Target, an AbfB domain-containing protein from Streptomyces: MSTKASAPAKRGGHPSPAAPRAAESPVLPHGDPTPTPAKSPFRQGGSPKATGGEIAVRSLNHPGDYWHLSGDDVKLGPLTSAAARRAATFRLVKGLANGRCYSFATAGGGYLNARDGLLRAGDDDGSPAFERDATFCPRPSAFAGGTSLESAAHSGRFLRHDGSRLRLDPYRNTDLYRADSAFLLVDKPA

Starting design, a 64-residue minibinder: MSEREKEKAKVIAKYKKEGLSDEDIDKFFEIYDSFIDDDDGGYNPASMAMLSNLAISRFKRRNQ

The predicted pose of the binder on its target:
Amino acid sequence: MSTKASAPAKRGGHPSPAAPRAAESPVLPHGDPTPTPAKSPFRQGGSPKATGGEIAVRSLNHPGDYWHLSGDDVKLGPLTSAAARRAATFRLVKGLANGRCYSFATAGGGYLNARDGLLRAGDDDGSPAFERDATFCPRPSAFAGGTSLESAAHSGRFLRHDGSRLRLDPYRNTDLYRADSAFLLVDKPA
Amino acid sequence: MSEREKEKAKVIAKYKKEGLSDEDIDKFFEIYDSFIDDDDGGYNPASMAMLSNLAISRFKRRNQ
Repeated sequence: MSTKASAPAKRGGHPSPAAPRAAESPVLPHGDPTPTPAKSPFRQGGSPKATGGEIAVRSLNHPGDYWHLSGDDVKLGPLTSAAARRAATFRLVKGLANGRCYSFATAGGGYLNARDGLLRAGDDDGSPAFERDATFCPRPSAFAGGTSLESAAHSGRFLRHDGSRLRLDPYRNTDLYRADSAFLLVDKPA
Repeated sequence: MSEREKEKAKVIAKYKKEGLSDEDIDKFFEIYDSFIDDDDGGYNPASMAMLSNLAISRFKRRNQ
């Protein structure tokens, strides 16, 4: 019974799509008194295990520039104010369409998605198409320390910056494309 | 040596170069192996590299 007494753990809605997650008490063992991997007769898979927490995304070839929201659009640029630093903070979560990949949750409760070939914030409408458009799979970068992000919705298309915009473009075998598609995930900006 | 072992060695060397302790290194791999292997059934060097760089960024922030 100690689990329920520790309830701060949850707010704590968990994973079943059948329950509304944002409001949910987890029936779901969110408040698990976690001794507790062993307490569950199942593996810990599928739970809301945060993969990375709050992060920012920095360009490798423009190392002073970060992804940040400007309205619903993601732009690449420097962070020169507290508001800009908040607009550059995302939460790294398991991919909505593929648990082997990742999604970027926004402070507004939405997700970054490339539905129209441009990276934007949008609300999860529950459709498989949105969830695929919001899921990105890490791939090796040609540049040490970097990661490229392939769309789960469009195999062979990667996020890259084009000026200050983040686009989802078909891969091209050029130095410029490889440089523009190399990013580094870092701790949220101070 | 498997590709996974080669990538782990790269991460360990990177962590030591950045000043992370053996405890930090062990904790990273414990968390990585628990979440990634159990959930997705496989090894992804790009995911390990990405998450290891994030962990280094947090270490540097904490130890400023």

The site consists of target strands and adjoining loops. The binder's third helix lies across it, running from target Pro138 and Tyr102 past Val186 to Asp187. All structures and outcomes here are computed predictions, untested by experiment.

## Mutant 1

Alanine replaces Ile31 and serine replaces Phe35, both in helix 2. Ile31 has no lasting target contact, while Phe35 grazes target Ala50 and Lys94. Against the starting design, the predicted advantage goes to the mutant, which becomes the running best. Ser35 forms a backbone hydrogen bond with target Lys94, which may help, although neither mutation is tested alone.

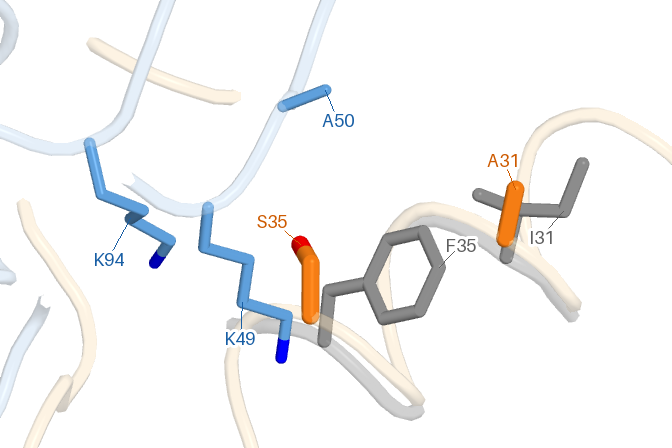
Ser35 and Ala31 with target Lys49, Ala50 and Lys94, showing old side chains in gray, new ones in orange and target residues in blue. Each close-up shows one of several predicted models, with close polar atoms joined by dashes; the text counts only contacts that most of the models share.

## Mutant 2

Helix 2 takes lysine in place of Glu30, aspartate in place of Ser34 and phenylalanine in place of Ser35. Only Ser35 engages the target, through that backbone bond. The predicted effect on binding is unfavorable, and the running best stands. In a shifted pose, Phe35 keeps the bond and rests against target Thr51, Lys94 and Tyr102, so the contacts do not explain the loss.

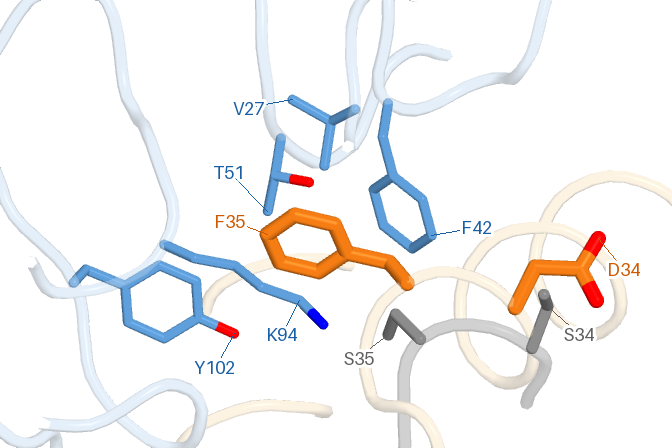
Phe35 and Asp34 with target Phe42, Thr51, Lys94 and Tyr102, the old binder overlaid on the new pose.

## Mutant 3

Aspartate again replaces Ser34 and phenylalanine replaces Ser35, now with phenylalanine in place of Tyr43, a loop residue that brushes target Arg100. The binder is predicted to hold on more tightly, and all three mutations are carried forward.

The pose shifts, setting Phe35 against target Thr51, Gly52, Val93 and Tyr102. Binder Ile36 and Leu51 also reach that tyrosine, and Ala46 meets target Pro140. Broader nonpolar contact plausibly helps, but mutant 2 shows that Phe35 is not sufficient. Asp34 and Phe43 make no lasting contact.

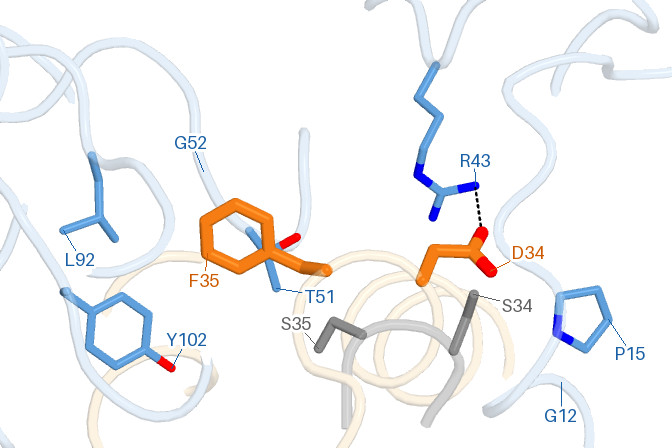
Phe35 and Asp34 with target Thr51, Gly52, Leu92 and Tyr102, the old binder overlaid on the new pose.

## Mutant 4

Alanine replaces Ile12, which has no target partner in helix 1, and glutamate replaces Lys27, which skims target Arg43, Ser47 and Ala50 from helix 2. The modelled complex is about equally stable, and the running best is retained. Neither new residue engages the target, suggesting that the lysine's glancing contacts matter little.

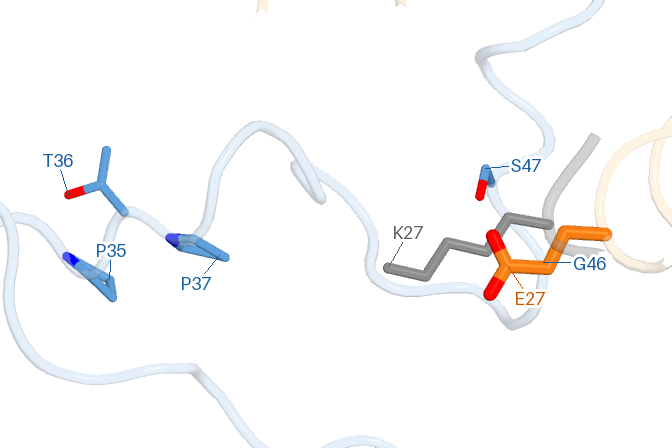
Glu27 with target Pro35, Thr36, Pro37, Gly46 and Ser47.

## Mutant 5

Leucine replaces Lys8 in helix 1 and proline replaces Ile25 in helix 2, neither an interface position. Predicted binding strongly favors the running best. The pose moves, and target Tyr102 loses its contacts with binder Ile36 and Leu51 and its hydrogen bond with Ser47. Proline, lacking a backbone NH, may distort helix 2, though the leucine could also contribute.

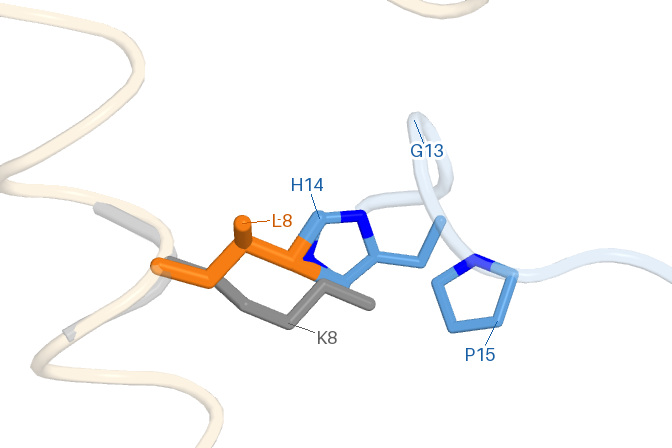
Leu8 with target Gly13, His14 and Pro15, the old binder overlaid on the new pose.

## Mutant 6

Helix 3 takes isoleucine in place of Asn53 and tryptophan in place of Ser57. Asn53 touches target Leu184 and hydrogen-bonds to the Gly145 backbone; Ser57 touches target Val186 and bonds to the Asp187 backbone. The predicted effect is strongly unfavorable, and the mutant is dropped. No reliable pose emerges. Both side-chain hydrogen bonds are forfeited, and tryptophan may be too large for the serine's space.

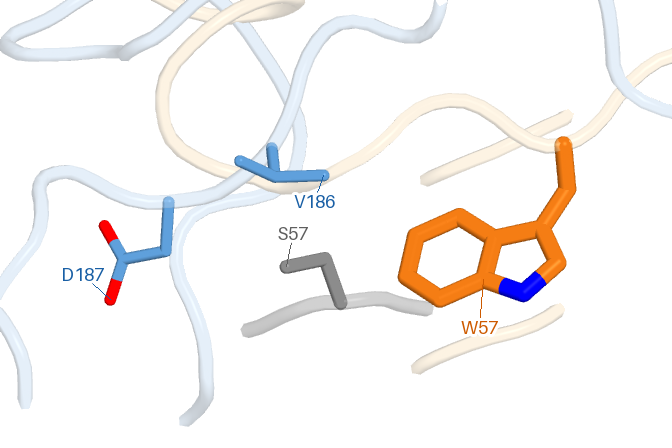
Trp57 with target Val186 and Asp187, the mutant overlaid on the earlier pose.

## Mutant 7

Glutamine replaces Arg4, methionine replaces Glu5 and arginine replaces Lys16, all helix 1 positions without lasting target contact. The binder is expected to hold on more loosely than the running best, which stays. The new residues also find no partner. Binder Ser47 loses its close fit against target Tyr102, but how these mutations would cause that is unclear.

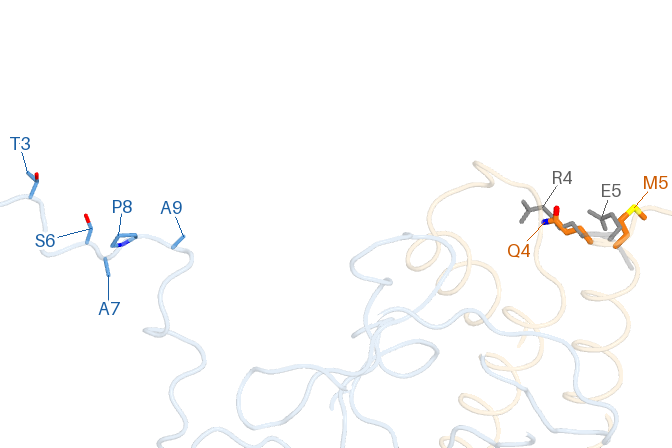
Gln4 and Met5 with target Thr3, Ser6, Ala7, Pro8 and Ala9.

## Mutant 8

Methionine replaces the noncontacting Glu23 in helix 2, while tyrosine replaces Leu51 and alanine replaces Arg58 in helix 3. Leu51 lies against target Thr51 and Tyr102. Arg58 touches target Lys49, forms a salt bridge with Asp187 and hydrogen-bonds to the Gly52 and Glu54 backbones. The complex is predicted to be less stable, and the mutant is set aside.

In a shifted pose, Tyr51 still meets target Tyr102 and bonds to the Ala50 backbone, and the binder's loop gains contacts with target Gly99 and Arg100. Ala58 merely touches target Asp187, so the lost polar network probably outweighs these gains.

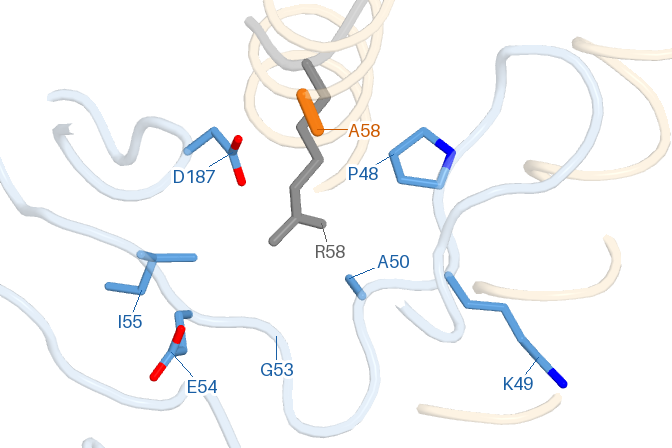
Ala58 with target Lys49, Gly53, Glu54, Ile55 and Asp187.

## Mutant 9

Aspartate replaces the noncontacting Glu30, and methionine replaces Asn53, the partner of target Gly145 and Leu184. Predicted binding is a tie, leaving the running best unchanged. Met53 lies against both partners without the hydrogen bond, which therefore seems dispensable. Asp30 grazes target His30, and a pose shift separates binder Phe35 from target Val93 and binder Leu51 from target Tyr102.

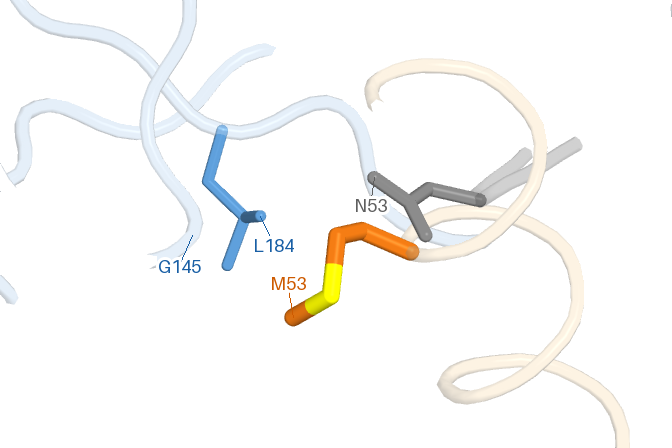
Met53 with target Gly145 and Leu184.

## Mutant 10

Threonine replaces Ile12 and alanine replaces Tyr15 in helix 1, with lysine in place of Glu30 in helix 2. None of the old residues has a lasting target contact. The predicted effect is favorable, and this mutant becomes the running best. The new residues make no such contact either, while the pose shifts and Asn53 loses its bond to target Gly145. The contacts do not account for the gain.

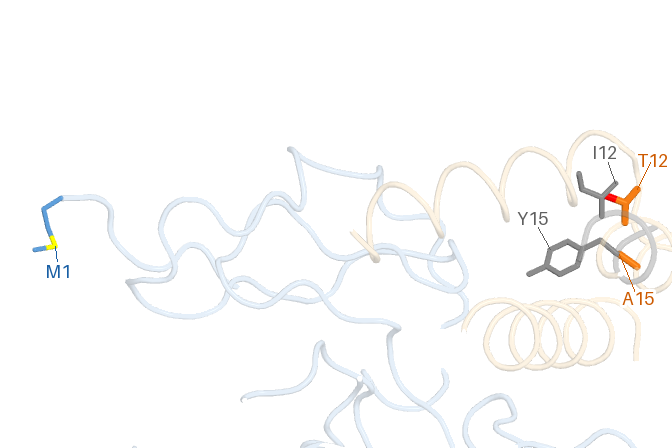
Thr12 and Ala15 with target Met1.

## Mutant 11

Helix 3 takes phenylalanine in place of Met50, tryptophan in place of Arg58 and leucine in place of Arg61. Met50 nestles among target Tyr102, Pro138, Thr147 and Leu185. Both arginines pair with target Asp187, and Arg61 also bonds to the target's Lys188 backbone. The binder is predicted to hold on far more loosely, so the running best remains. No dependable pose is found. Losing both salt bridges is a likely cause, and a rigid ring may fit poorly where flexible methionine sat.

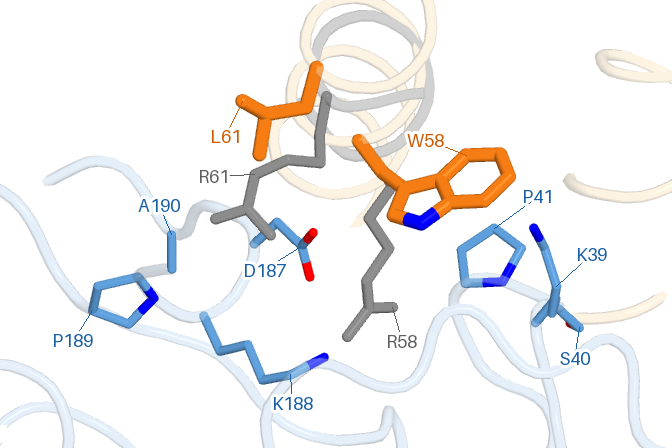
Trp58 and Leu61 with target Asp187, Lys188, Pro189 and Ala190, the mutant overlaid on the earlier pose.

## Mutant 12

Arginine replaces Ala46, which sits against target Pro138, Arg139 and Pro140, and lysine replaces Asn53, beside target Leu184. The modelled complex is much less stable, and neither mutation is kept. The binder cannot be placed with confidence. Arginine may crowd the alanine's niche, while lysine brings a charge next to a nonpolar side chain.

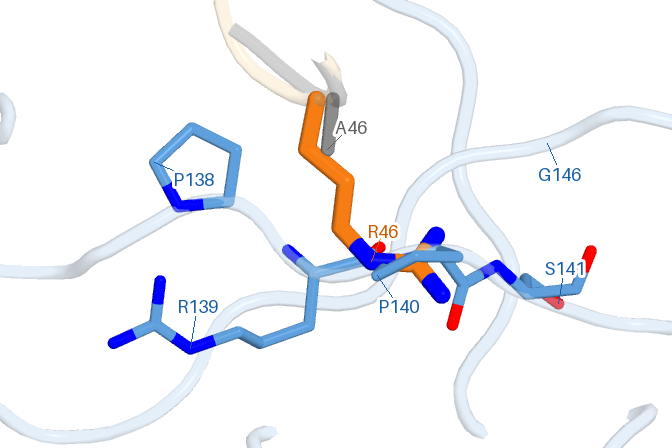
Arg46 with target Pro138, Arg139 and Pro140, the mutant overlaid on the earlier pose.

## Mutant 13

Phenylalanine replaces both Ile36, a loop residue against target Tyr102, and Ala46, by target Pro138 to Pro140. Leucine replaces Arg58, the partner of target Gly52, Glu54 and Asp187. In predicted binding, the running best keeps a large advantage. The mutant has no trustworthy pose. Leucine cannot supply arginine's polar bonds, and bulk at position 46 may again interfere.

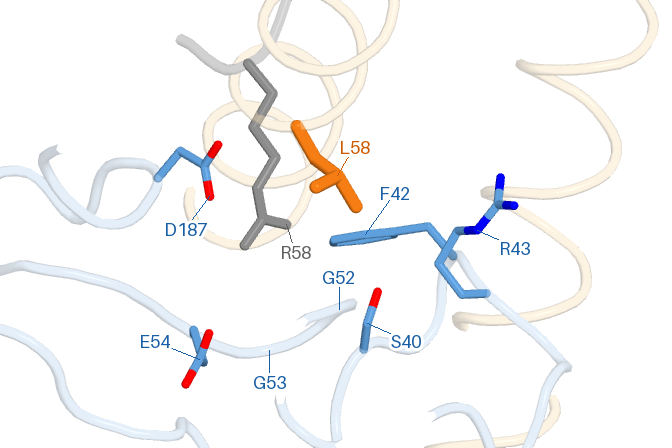
Leu58 with target Gly52, Gly53, Glu54 and Asp187.

## Mutant 14

Aspartate replaces Tyr32, which brushes target Phe42 from helix 2, and glutamate replaces Arg61, the partner of target Asp187 and Lys188. The computed effect on binding is unfavorable, and the mutant is discarded. Neither new residue holds a contact, and the lost salt bridge is a plausible cause. The pose also shifts: binder Asp34 and Phe35 gain backbone bonds, but Ile36 leaves target Tyr102, and Asp37 and Asp40 lose their links to target Arg100.

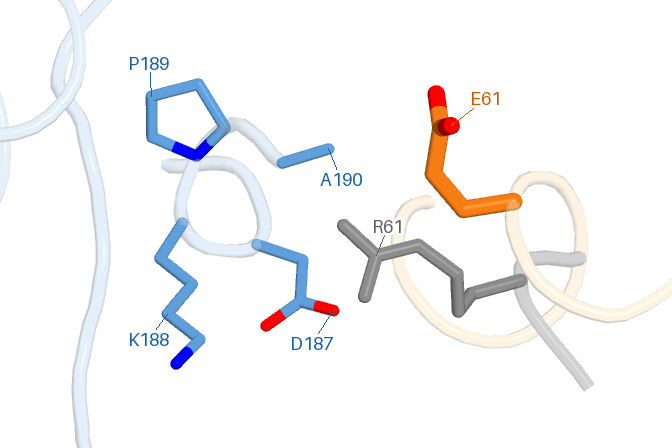
Glu61 with target Asp187, Lys188, Pro189 and Ala190.

## Mutant 15

Valine replaces both Ala31, which rests on target Phe42, and Ala55, which grazes target Pro41. Glutamate replaces Arg58, opposite target Asp187. The binder is expected to hold on far more loosely, and the running best stands. Glu58 sits close to the like-charged aspartate, probably turning attraction into repulsion. In the shifted pose, Val31 meets target Pro41, Val55 meets target Phe42 and Asp37 pairs with target Lys94, but Phe35 leaves target Thr51 and Gly52.

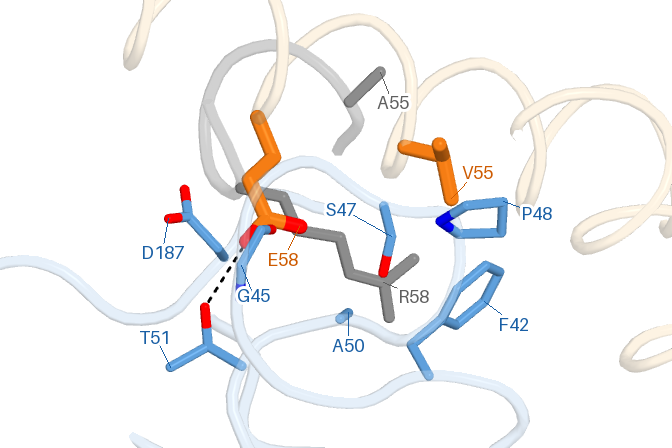
Glu58 and Val55 with target Phe42, Ala50, Thr51 and Asp187.

## Final design and target preferences

The overall best is mutant 10, with a confidently modelled interface and far better predicted binding than the start. It carries Thr12, Ala15, Lys30, Ala31, Asp34 and Phe43, with the original Phe35 restored.

Final sequence: MSEREKEKAKVTAKAKKEGLSDEDIDKFFKAYDDFIDDDDGGFNPASMAMLSNLAISRFKRRNQ

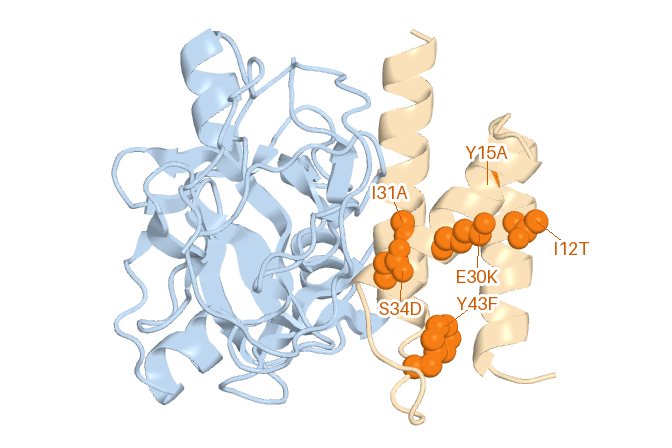
The final complex, with the target pale blue, the binder pale orange and side chains differing from the start as orange spheres.

The predictions favor arginines at binder positions 58 and 61, pairing with target Asp187 and bonding to nearby backbone. Every mutant replacing either fares worse, though each also carries other mutations. Small residues appear to suit positions 46 and 57, while position 53 accommodates asparagine or methionine.

The favored nonpolar surface places binder Phe35, Ile36, Met50 and Leu51 around target Tyr102, with Ser47 adding a hydrogen bond. Binder Leu54 covers target Ile55 and Val186, and binder Phe28 and Ala31 meet target Phe42. In the binder's loop, Asp37 and Asp40 engage target Arg100.

The predictions argue against acidic or nonpolar residues facing target Asp187, bulk at binder positions 46 and 57, and proline within helix 2. Positions without target contacts also deserve care, since mutating them can move the pose and change predicted binding in either direction.